Scientist: The target is an iron-sulfur cluster assembly accessory protein from Thermodesulfobacteriota.

Target sequence: MLEITVSAEVVKKFKSILSEENNEDAVFRIRETKVGGGCKSHMELRVGIDEREDPDEEQEIKVDGLPFVVSNEVIDSYGEKFSVAADENGMPAVKTPGRMPDCTRPSCSLGSA

Starting nanobody: QVQLVESGGGVVQPGRSLRLSCAASGFTFDDYAMGWYRQAPGKQRELVARIFRVGKSTNYADSVKGRFTISRDNSKNTMYLQMNSLKPEDTAVYYCAARDLLLGSVNYTYWGQGTQVTVSS

Modelled complex:
Amino acid sequence: MLEITVSAEVVKKFKSILSEENNEDAVFRIRETKVGGGCKSHMELRVGIDEREDPDEEQEIKVDGLPFVVSNEVIDSYGEKFSVAADENGMPAVKTPGRMPDCTRPSCSLGSA
Amino acid sequence: QVQLVESGGGVVQPGRSLRLSCAASGFTFDDYAMGWYRQAPGKQRELVARIFRVGKSTNYADSVKGRFTISRDNSKNTMYLQMNSLKPEDTAVYYCAARDLLLGSVNYTYWGQGTQVTVSS
């Protein structure tokens, strides 16, 4: 079962962001993002503003009224547990507390995405 | 390193069509929302059309609905704007934009250099 924990600080920030987006269909998506370039690149999980895509290929839950979406591919790669909390700079950061990130490399057999 | 290069602008008569292209490089195209903005002399830059990462969701300014169609081909790292039934008020410099919607870093909008569209009788 998809589980996302969001800190109170981030919930407040995300509610403000969603109200300013002026798009009733907007969601928050946790997804893989390529970081770095060339041979030093790697994949990281990040959260961003997005819209729903294919309901057969992603799961949605609400956290304190905020809509979050995660693709089945990301769940398969990182597990069903995610946390979103502010980092030392106050910016939202995604962590997978129940799973270590050995699938962050493109050559990982589990991270064929 | 990031480049957005617009093409397809020109001078056309009212009622005619133009197709703008925006070729992108230096970033993962599929991870960005893309858009077309325009700026007429003496006016503020305004959103014309926006398209999300996959291309399923689009948004248009009221002034262009039904006449303009935004699209993207992620295999070619290219976004398009089909502009039909052009009017003199569509005269402007058209800019391609890529918007990073990811939170947790500074969200930058990358801009192209612009392409001139002039609609005159």
């Amino acid at each position: 079962m998809l589980e996302i924990t969001v800190s109170a600080e981030v919930v407040k920030k995300f509610k403000s962001i969603l109200s300013e987006e002026n798009n009733e269909d907007a969601v928050f998506r946790i997804r893989e993002t390529k970081v770095g370039g060339g041979c030093k690149s790697h994949m990281e999980l990040r959260v961003g503003i997005d819209e729903r895509e294919d309901p057969d290929e992603e799961q949605e839950i609400k956290v304190d009224g905020l809509p979050f979406v995660v693709s089945n591919e990301v769940i398969d790669s990182y597990g069903e547990k995610f946390s979103v909390a502010a980092d030392e700079n106050g910016m939202p950061a995604v962590k997978t507390p129940g799973r270590m990130p050995d699938c962050t490399r493109p050559s990982c057999s589990l991270g064929s995405a | 390193q990031v480049q957005l290069v617009e093409s397809g602008g020109g001078v056309v008569q009212p009622g005619r069509s133009l197709r703008l292209s925006c070729a992108a490089s230096g970033f993962t195209f599929d991870d960005y929302a893309m858009g077309w903005y325009r700026q007429a002399p003496g006016k503020q830059r305004e959103l014309v059309a926006r398209i999300f990462r996959v291309g399923k969701s689009t948004n248009y300014a009221d002034s262009v609905k039904g006449r303009f169609t935004i699209s993207r081909d992620n295999s070619k790292n290219t976004m398009y704007l089909q502009m039909n039934s052009l009017k003199p008020e569509d005269t402007a410099v058209y800019y391609c934009a890529a918007r990073d919607l990811l939170l947790g870093s500074v969200n930058y909008t990358y801009w192209g250099q612009g392409t001139q569209v002039t609609v005159s009788s």

All structures and binding outcomes here are computed predictions rather than measurements.

The first candidate is F52R/V54I, in the binder's CDR2. Phe52 rests against target Asp50 and Glu51, and Val54 against target Glu53. What happens?

Colleague: Predicted affinity decreases. Arg52 hydrogen-bonds to the target's Asp50 backbone and Ile54 shifts to its Glu51, but binder Arg50 loses a salt bridge to target Glu21, which may outweigh the new bond.

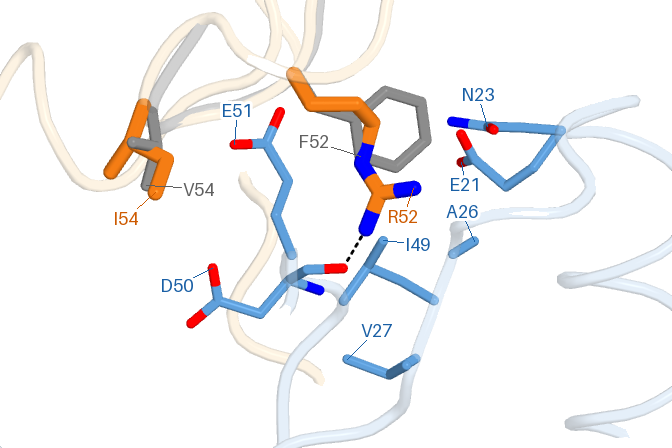
F52R/V54I near target Glu21, Asp50 and Glu51, with the parent overlaid on the new pose, old side chains gray, new ones orange and target residues blue. Dashes in these pictures mark polar contacts in a single prediction; the text goes by what most predictions agree on, which may be fewer bonds.

Scientist: And R53N/S57Y? Arg53 forms salt bridges with target Asp50 and Glu53, though close to two target arginines, and Ser57 touches target Glu51.

Colleague: It is predicted to bind far worse. No reliable pose emerges, so blaming the removed charge or the added bulk is guesswork.

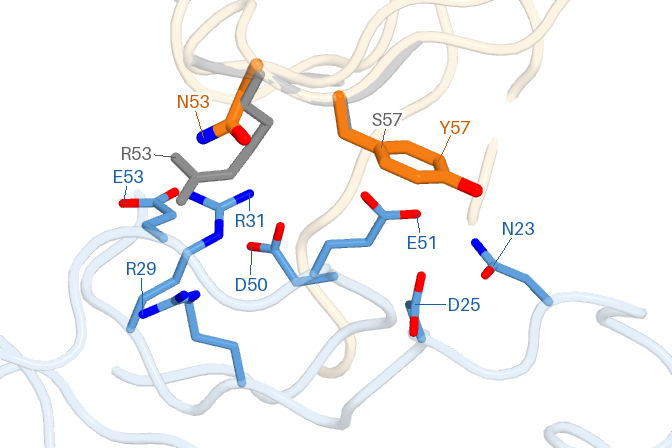
R53N/S57Y overlaid on the parent's pose, near target Asp50, Glu51 and Glu53.

Scientist: What about L103F/V106P in CDR3? Leu103 sits in the target's hydrophobic patch of Phe14, Ile17 and Phe28, while Val106 has no lasting contact.

Colleague: This candidate outperforms in silico and becomes the parent. Phe103 additionally reaches target Ile49 and Pro92. Pro106 makes no stable contact but might stiffen the loop, so either mutation could be responsible.

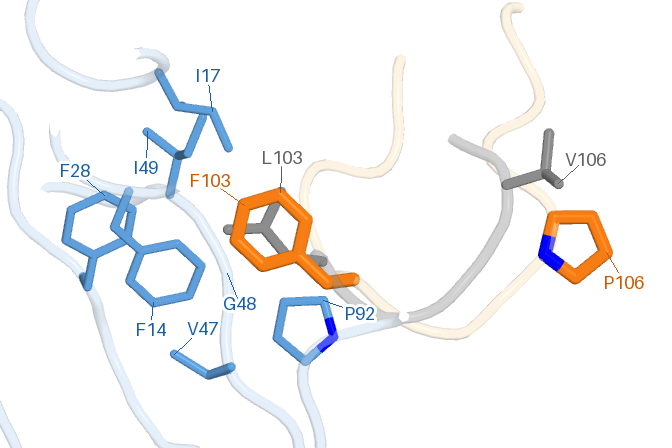
L103F/V106P with target Phe14, Ile17, Phe28, Ile49 and Pro92.

Scientist: Next is D31E/L101F. Asp31, in CDR1, pairs with target Arg31, and Leu101 holds target Ile49 through packing and a backbone hydrogen bond.

Colleague: The pair is computed to be unfavorable. Glu31 keeps the salt bridge, but Phe101 moves toward target Thr33 and Arg46. Giving up the backbone pairing is a plausible cost.

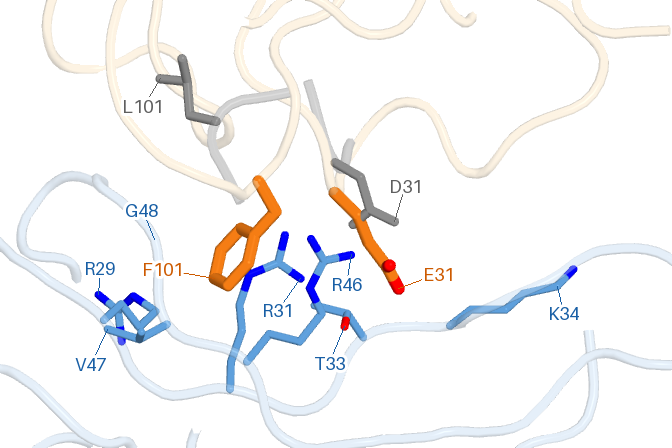
D31E/L101F beside target Arg31, Thr33 and Arg46.

Scientist: How does F52E/G55L/S105A fare? Phe52 lies against target Ala26 and Ile49 through Glu51. Gly55's backbone bonds to target Glu51, and Ser105 to target Arg46.

Colleague: Predicted affinity decreases sharply, with no dependable placement. Glutamate may be repelled by the acidic surface, and leucine may distort a turn that suits glycine.

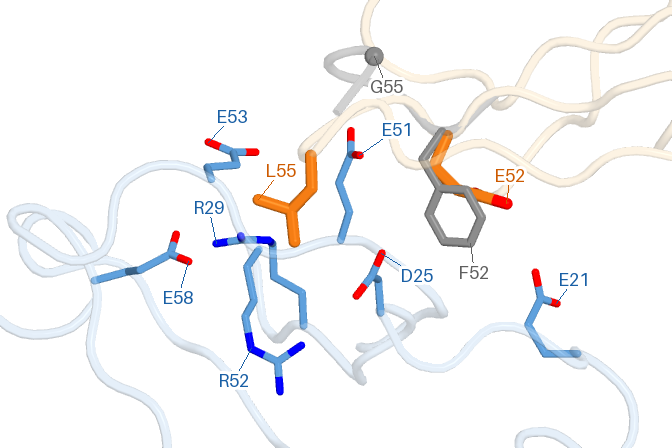
F52E/G55L overlaid on the parent's pose, near target Glu21, Glu51 and Glu53.

Scientist: And L102E/S105Y? Leu102 touches target Arg31, Thr33 and Arg46, the last also being Ser105's partner.

Colleague: This is expected to be a weaker binder. Glu102 gains a salt bridge to target Arg31 and Tyr105 bonds to target Arg46 through backbone, but binder Phe103 leaves target Ile49. The new charge pair may not repay the cost of shedding water.

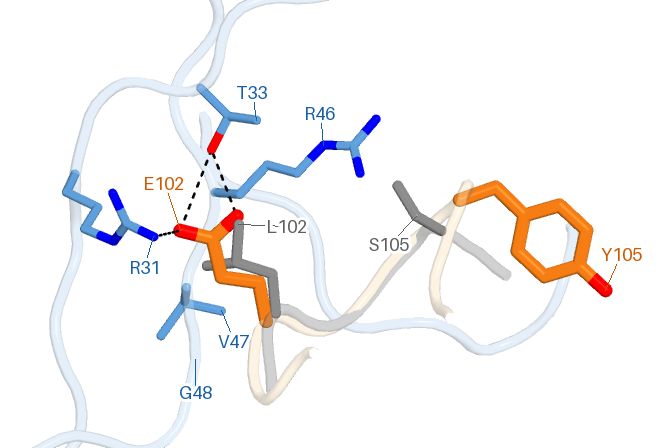
L102E/S105Y against target Arg31, Thr33 and Arg46.

Scientist: Consider F52Y/K56I/F103L. Phe52 only makes packing contacts, Lys56 hydrogen-bonds with target Glu51 and Glu53, and Phe103 occupies the hydrophobic patch.

Colleague: Predicted affinity increases, making this the parent. Tyr52 hydrogen-bonds to target Glu21 and Asn23, Ile56 leans on target Glu53, and Leu103 retains most of the patch. Binder Arg50 and Arg99 also engage target Glu21. That polar network may explain the gain, though no mutation is isolated.

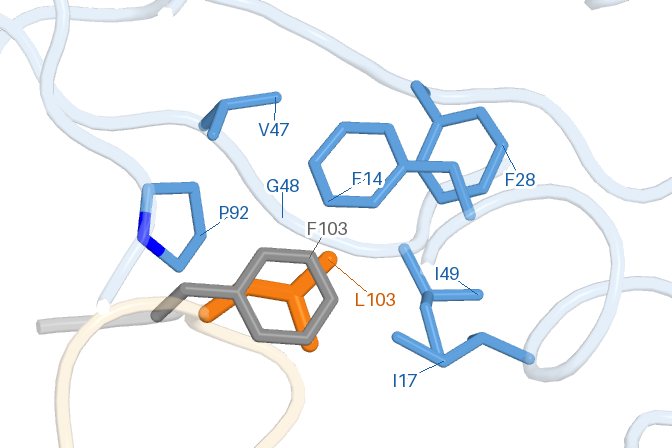
F103L among target Phe14, Ile17, Phe28 and Ile49.

Scientist: What of V54L/S57T? Both positions bond to target Glu51 through their backbones, and Val54 also touches target Glu53.

Colleague: It underperforms in silico. Leu54 keeps those contacts and Thr57 adds a hydrogen bond to target Glu51, but binder Arg53 loses its salt bridge to target Glu53, possibly the more valuable interaction.

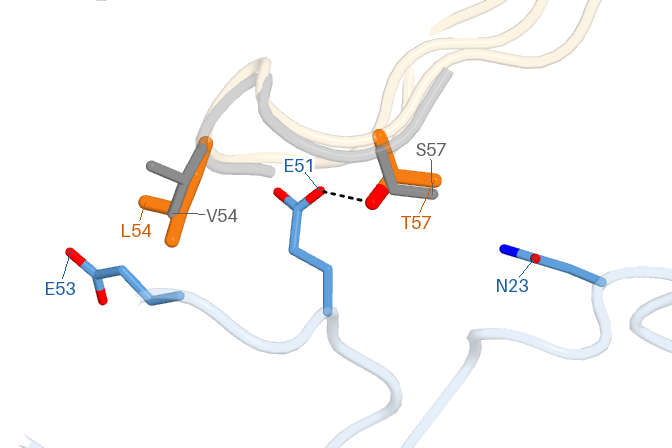
V54L/S57T near target Asn23, Glu51 and Glu53.

Scientist: Then S57Y/L101Y/G104L? Ser57 contacts target Glu51, Leu101 pairs with target Ile49, and Gly104 only grazes the target.

Colleague: The candidate is predicted to bind worse. Tyr57 reaches target Asn23, but Tyr101 loses the backbone bond. Leu104 meets target Phe14 while binder Leu103 loses the three patch residues, suggesting that the two leucines compete for space.

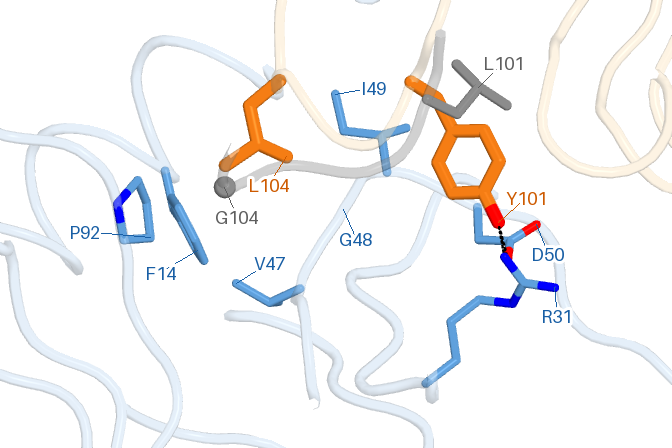
L101Y/G104L near target Phe14, Ile49 and Pro92, with the parent overlaid on the new pose.

Scientist: How about I56K/L102W/L103Y? Ile56 touches target Glu53, Leu102 lies on target Thr33 and Arg46, and Leu103 fills the patch.

Colleague: Predicted affinity decreases. Lys56 bonds to the target's Glu53 backbone and Trp102 widens its contacts, but Tyr103 swings out to hydrogen-bond with target Arg46. Since phenylalanine fits the patch, the hydroxyl may be what is unwelcome.

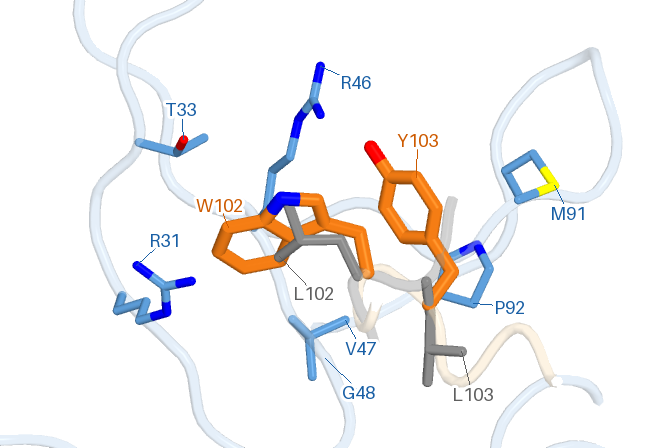
L102W/L103Y with target Arg31, Arg46, Met91 and Pro92.

Scientist: And Y52F/V54T/R99K? Tyr52 and Arg99 both engage target Glu21, while Val54 rests on target Glu53.

Colleague: That is computed to be strongly unfavorable. Thr54 gains a hydrogen bond to target Glu53, but neither Phe52 nor Lys99 holds target Glu21, and two CDR2 backbone bonds to target Glu51 disappear. Both polar anchors seem to loosen together.

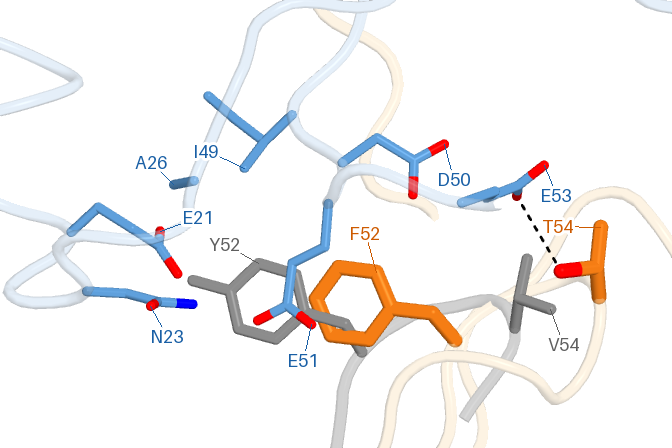
Y52F/V54T near target Glu21, Asn23, Glu51 and Glu53.

Scientist: What does V54L/N107Q do? Val54 contacts target Glu51 and Glu53, and Asn107 in CDR3 has no regular partner.

Colleague: Predicted affinity is about unchanged, so the parent stays. Leu54 adds packing against target Glu51, and Gln107 remains free. This hints that S57T was the liability in V54L/S57T.

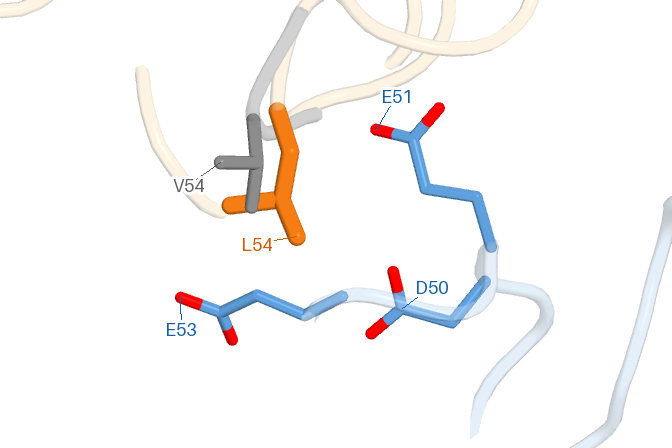
V54L beside target Asp50, Glu51 and Glu53.

Scientist: Take G55K/I56Q/L101F. The Gly55 and Ile56 backbones bond to target Glu51, and Leu101's to target Ile49.

Colleague: It is expected to be a much weaker binder, and its pose is too uncertain to interpret. Both candidates that replace Gly55 fare this way, so the turn may need glycine, although both carry other mutations.

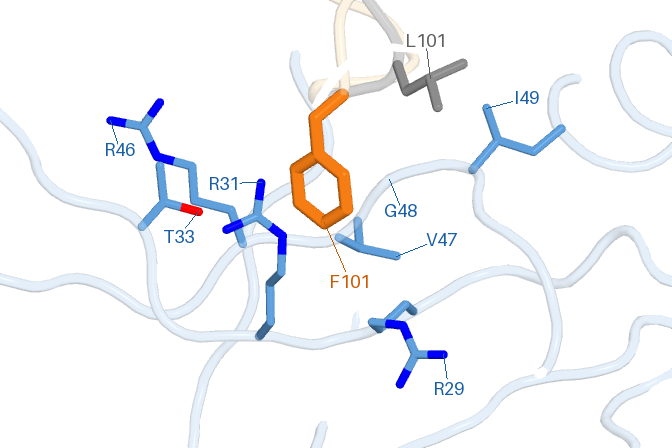
L101F with target Arg31, Arg46 and Ile49.

Scientist: And A33L/N107Q? Neither Ala33, in CDR1, nor Asn107 consistently touches the target.

Colleague: This one is predicted to bind better and becomes the parent. Leu33 just brushes target Glu21, and Gln107 has no stable partner. Elsewhere, binder Arg50 gains a bond to the target's Asn22 backbone. Leucine might support neighboring side chains, but the direct contacts don't explain the gain.

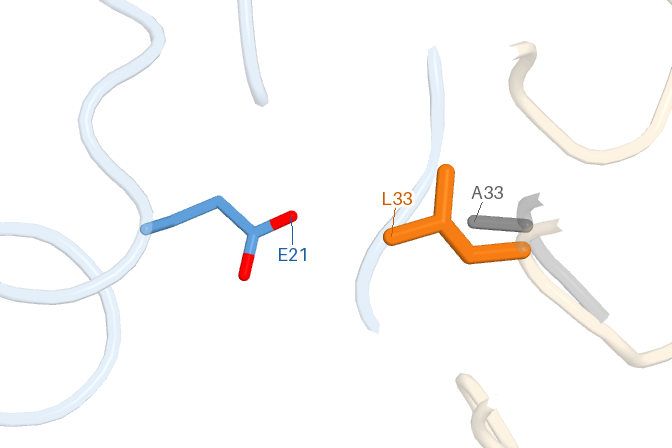
A33L near target Glu21.

Scientist: What about V54T/I56K/L102E? Val54 and Ile56 lie against target Glu53, and Leu102 against target Thr33 and Arg46.

Colleague: It underperforms by a wide margin in silico. Thr54 bonds to target Glu51 and Glu102 pairs with target Arg46, but Lys56 nearly leaves the surface. The polar additions apparently fail to replace the lost packing and backbone bonding.

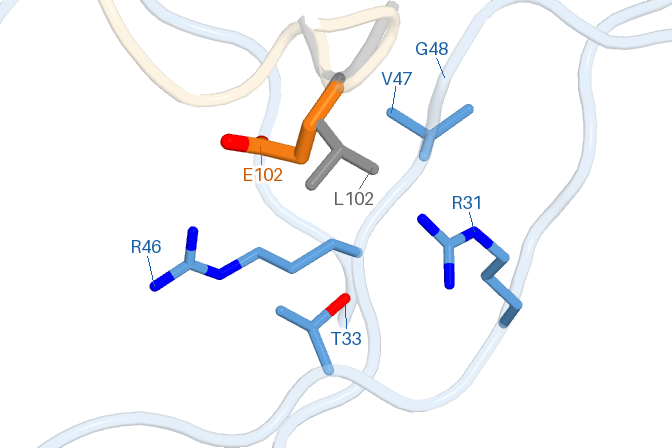
L102E beside target Arg31, Thr33 and Arg46.

Scientist: And Y52F/P106R? Tyr52 hydrogen-bonds to target Glu21 and Asn23, while Pro106 skims target Met91.

Colleague: Predicted affinity decreases greatly. Phe52 still packs but lacks both hydrogen bonds, and Arg106 hardly reaches the target. The missing hydroxyl is a likely cause, though a looser CDR3 could contribute.

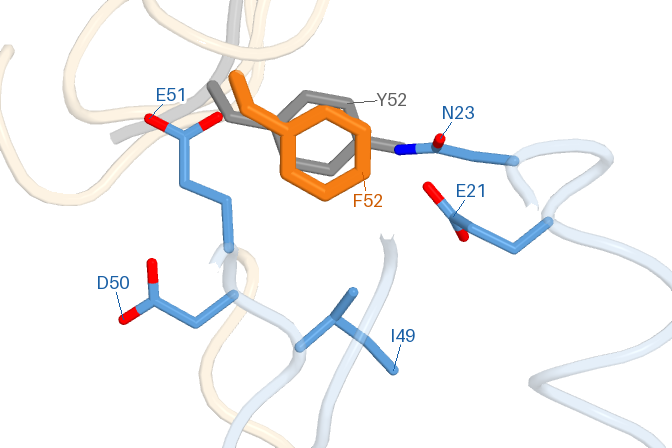
Y52F near target Glu21, Asn23 and Glu51.

Scientist: Which design comes out best overall?

Colleague: The one carrying A33L/F52Y/K56I/V106P/N107Q, which is predicted to bind far better than the start, with a confidently modelled interface.

Final sequence: QVQLVESGGGVVQPGRSLRLSCAASGFTFDDYLMGWYRQAPGKQRELVARIYRVGISTNYADSVKGRFTISRDNSKNTMYLQMNSLKPEDTAVYYCAARDLLLGSPQYTYWGQGTQVTVSS

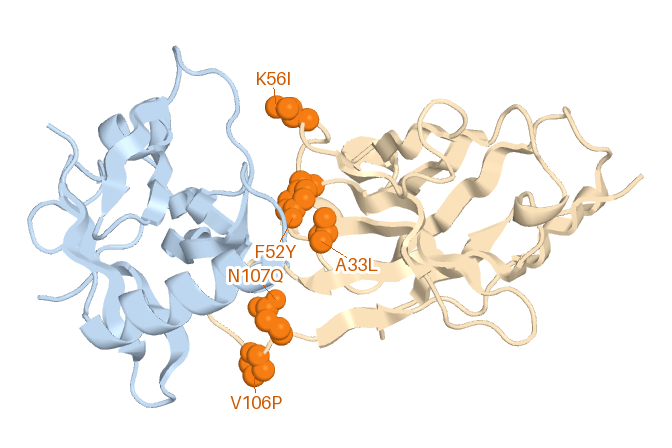
The final complex, with the target pale blue, the binder pale orange and side chains that differ from the start as orange spheres.

Scientist: So what does this target want from a binder?

Colleague: The predictions favor a CDR3 whose Leu101 and Leu103 pair backbone to backbone with target Ile49 and Val47. Binder position 103 suits leucine or phenylalanine, reaching target Phe14, Ile17 and Phe28, with leucine at 102 and glycine at 104 beside it.

In CDR2, they favor a turn that offers its backbone to target Glu51, with Gly55 between aliphatic side chains and a small Ser57. Binder Tyr52, Arg50 and Arg99 hold the target's Glu21 region, Arg53 pairs with target Asp50 and Glu53, and binder Asp31 with target Arg31.

They disfavor aromatics at binder position 101, glutamate at 102, tyrosine at 103, replacing either glycine, and removing Tyr52's hydroxyl. Because every candidate combines mutations, these single-position preferences remain inferences.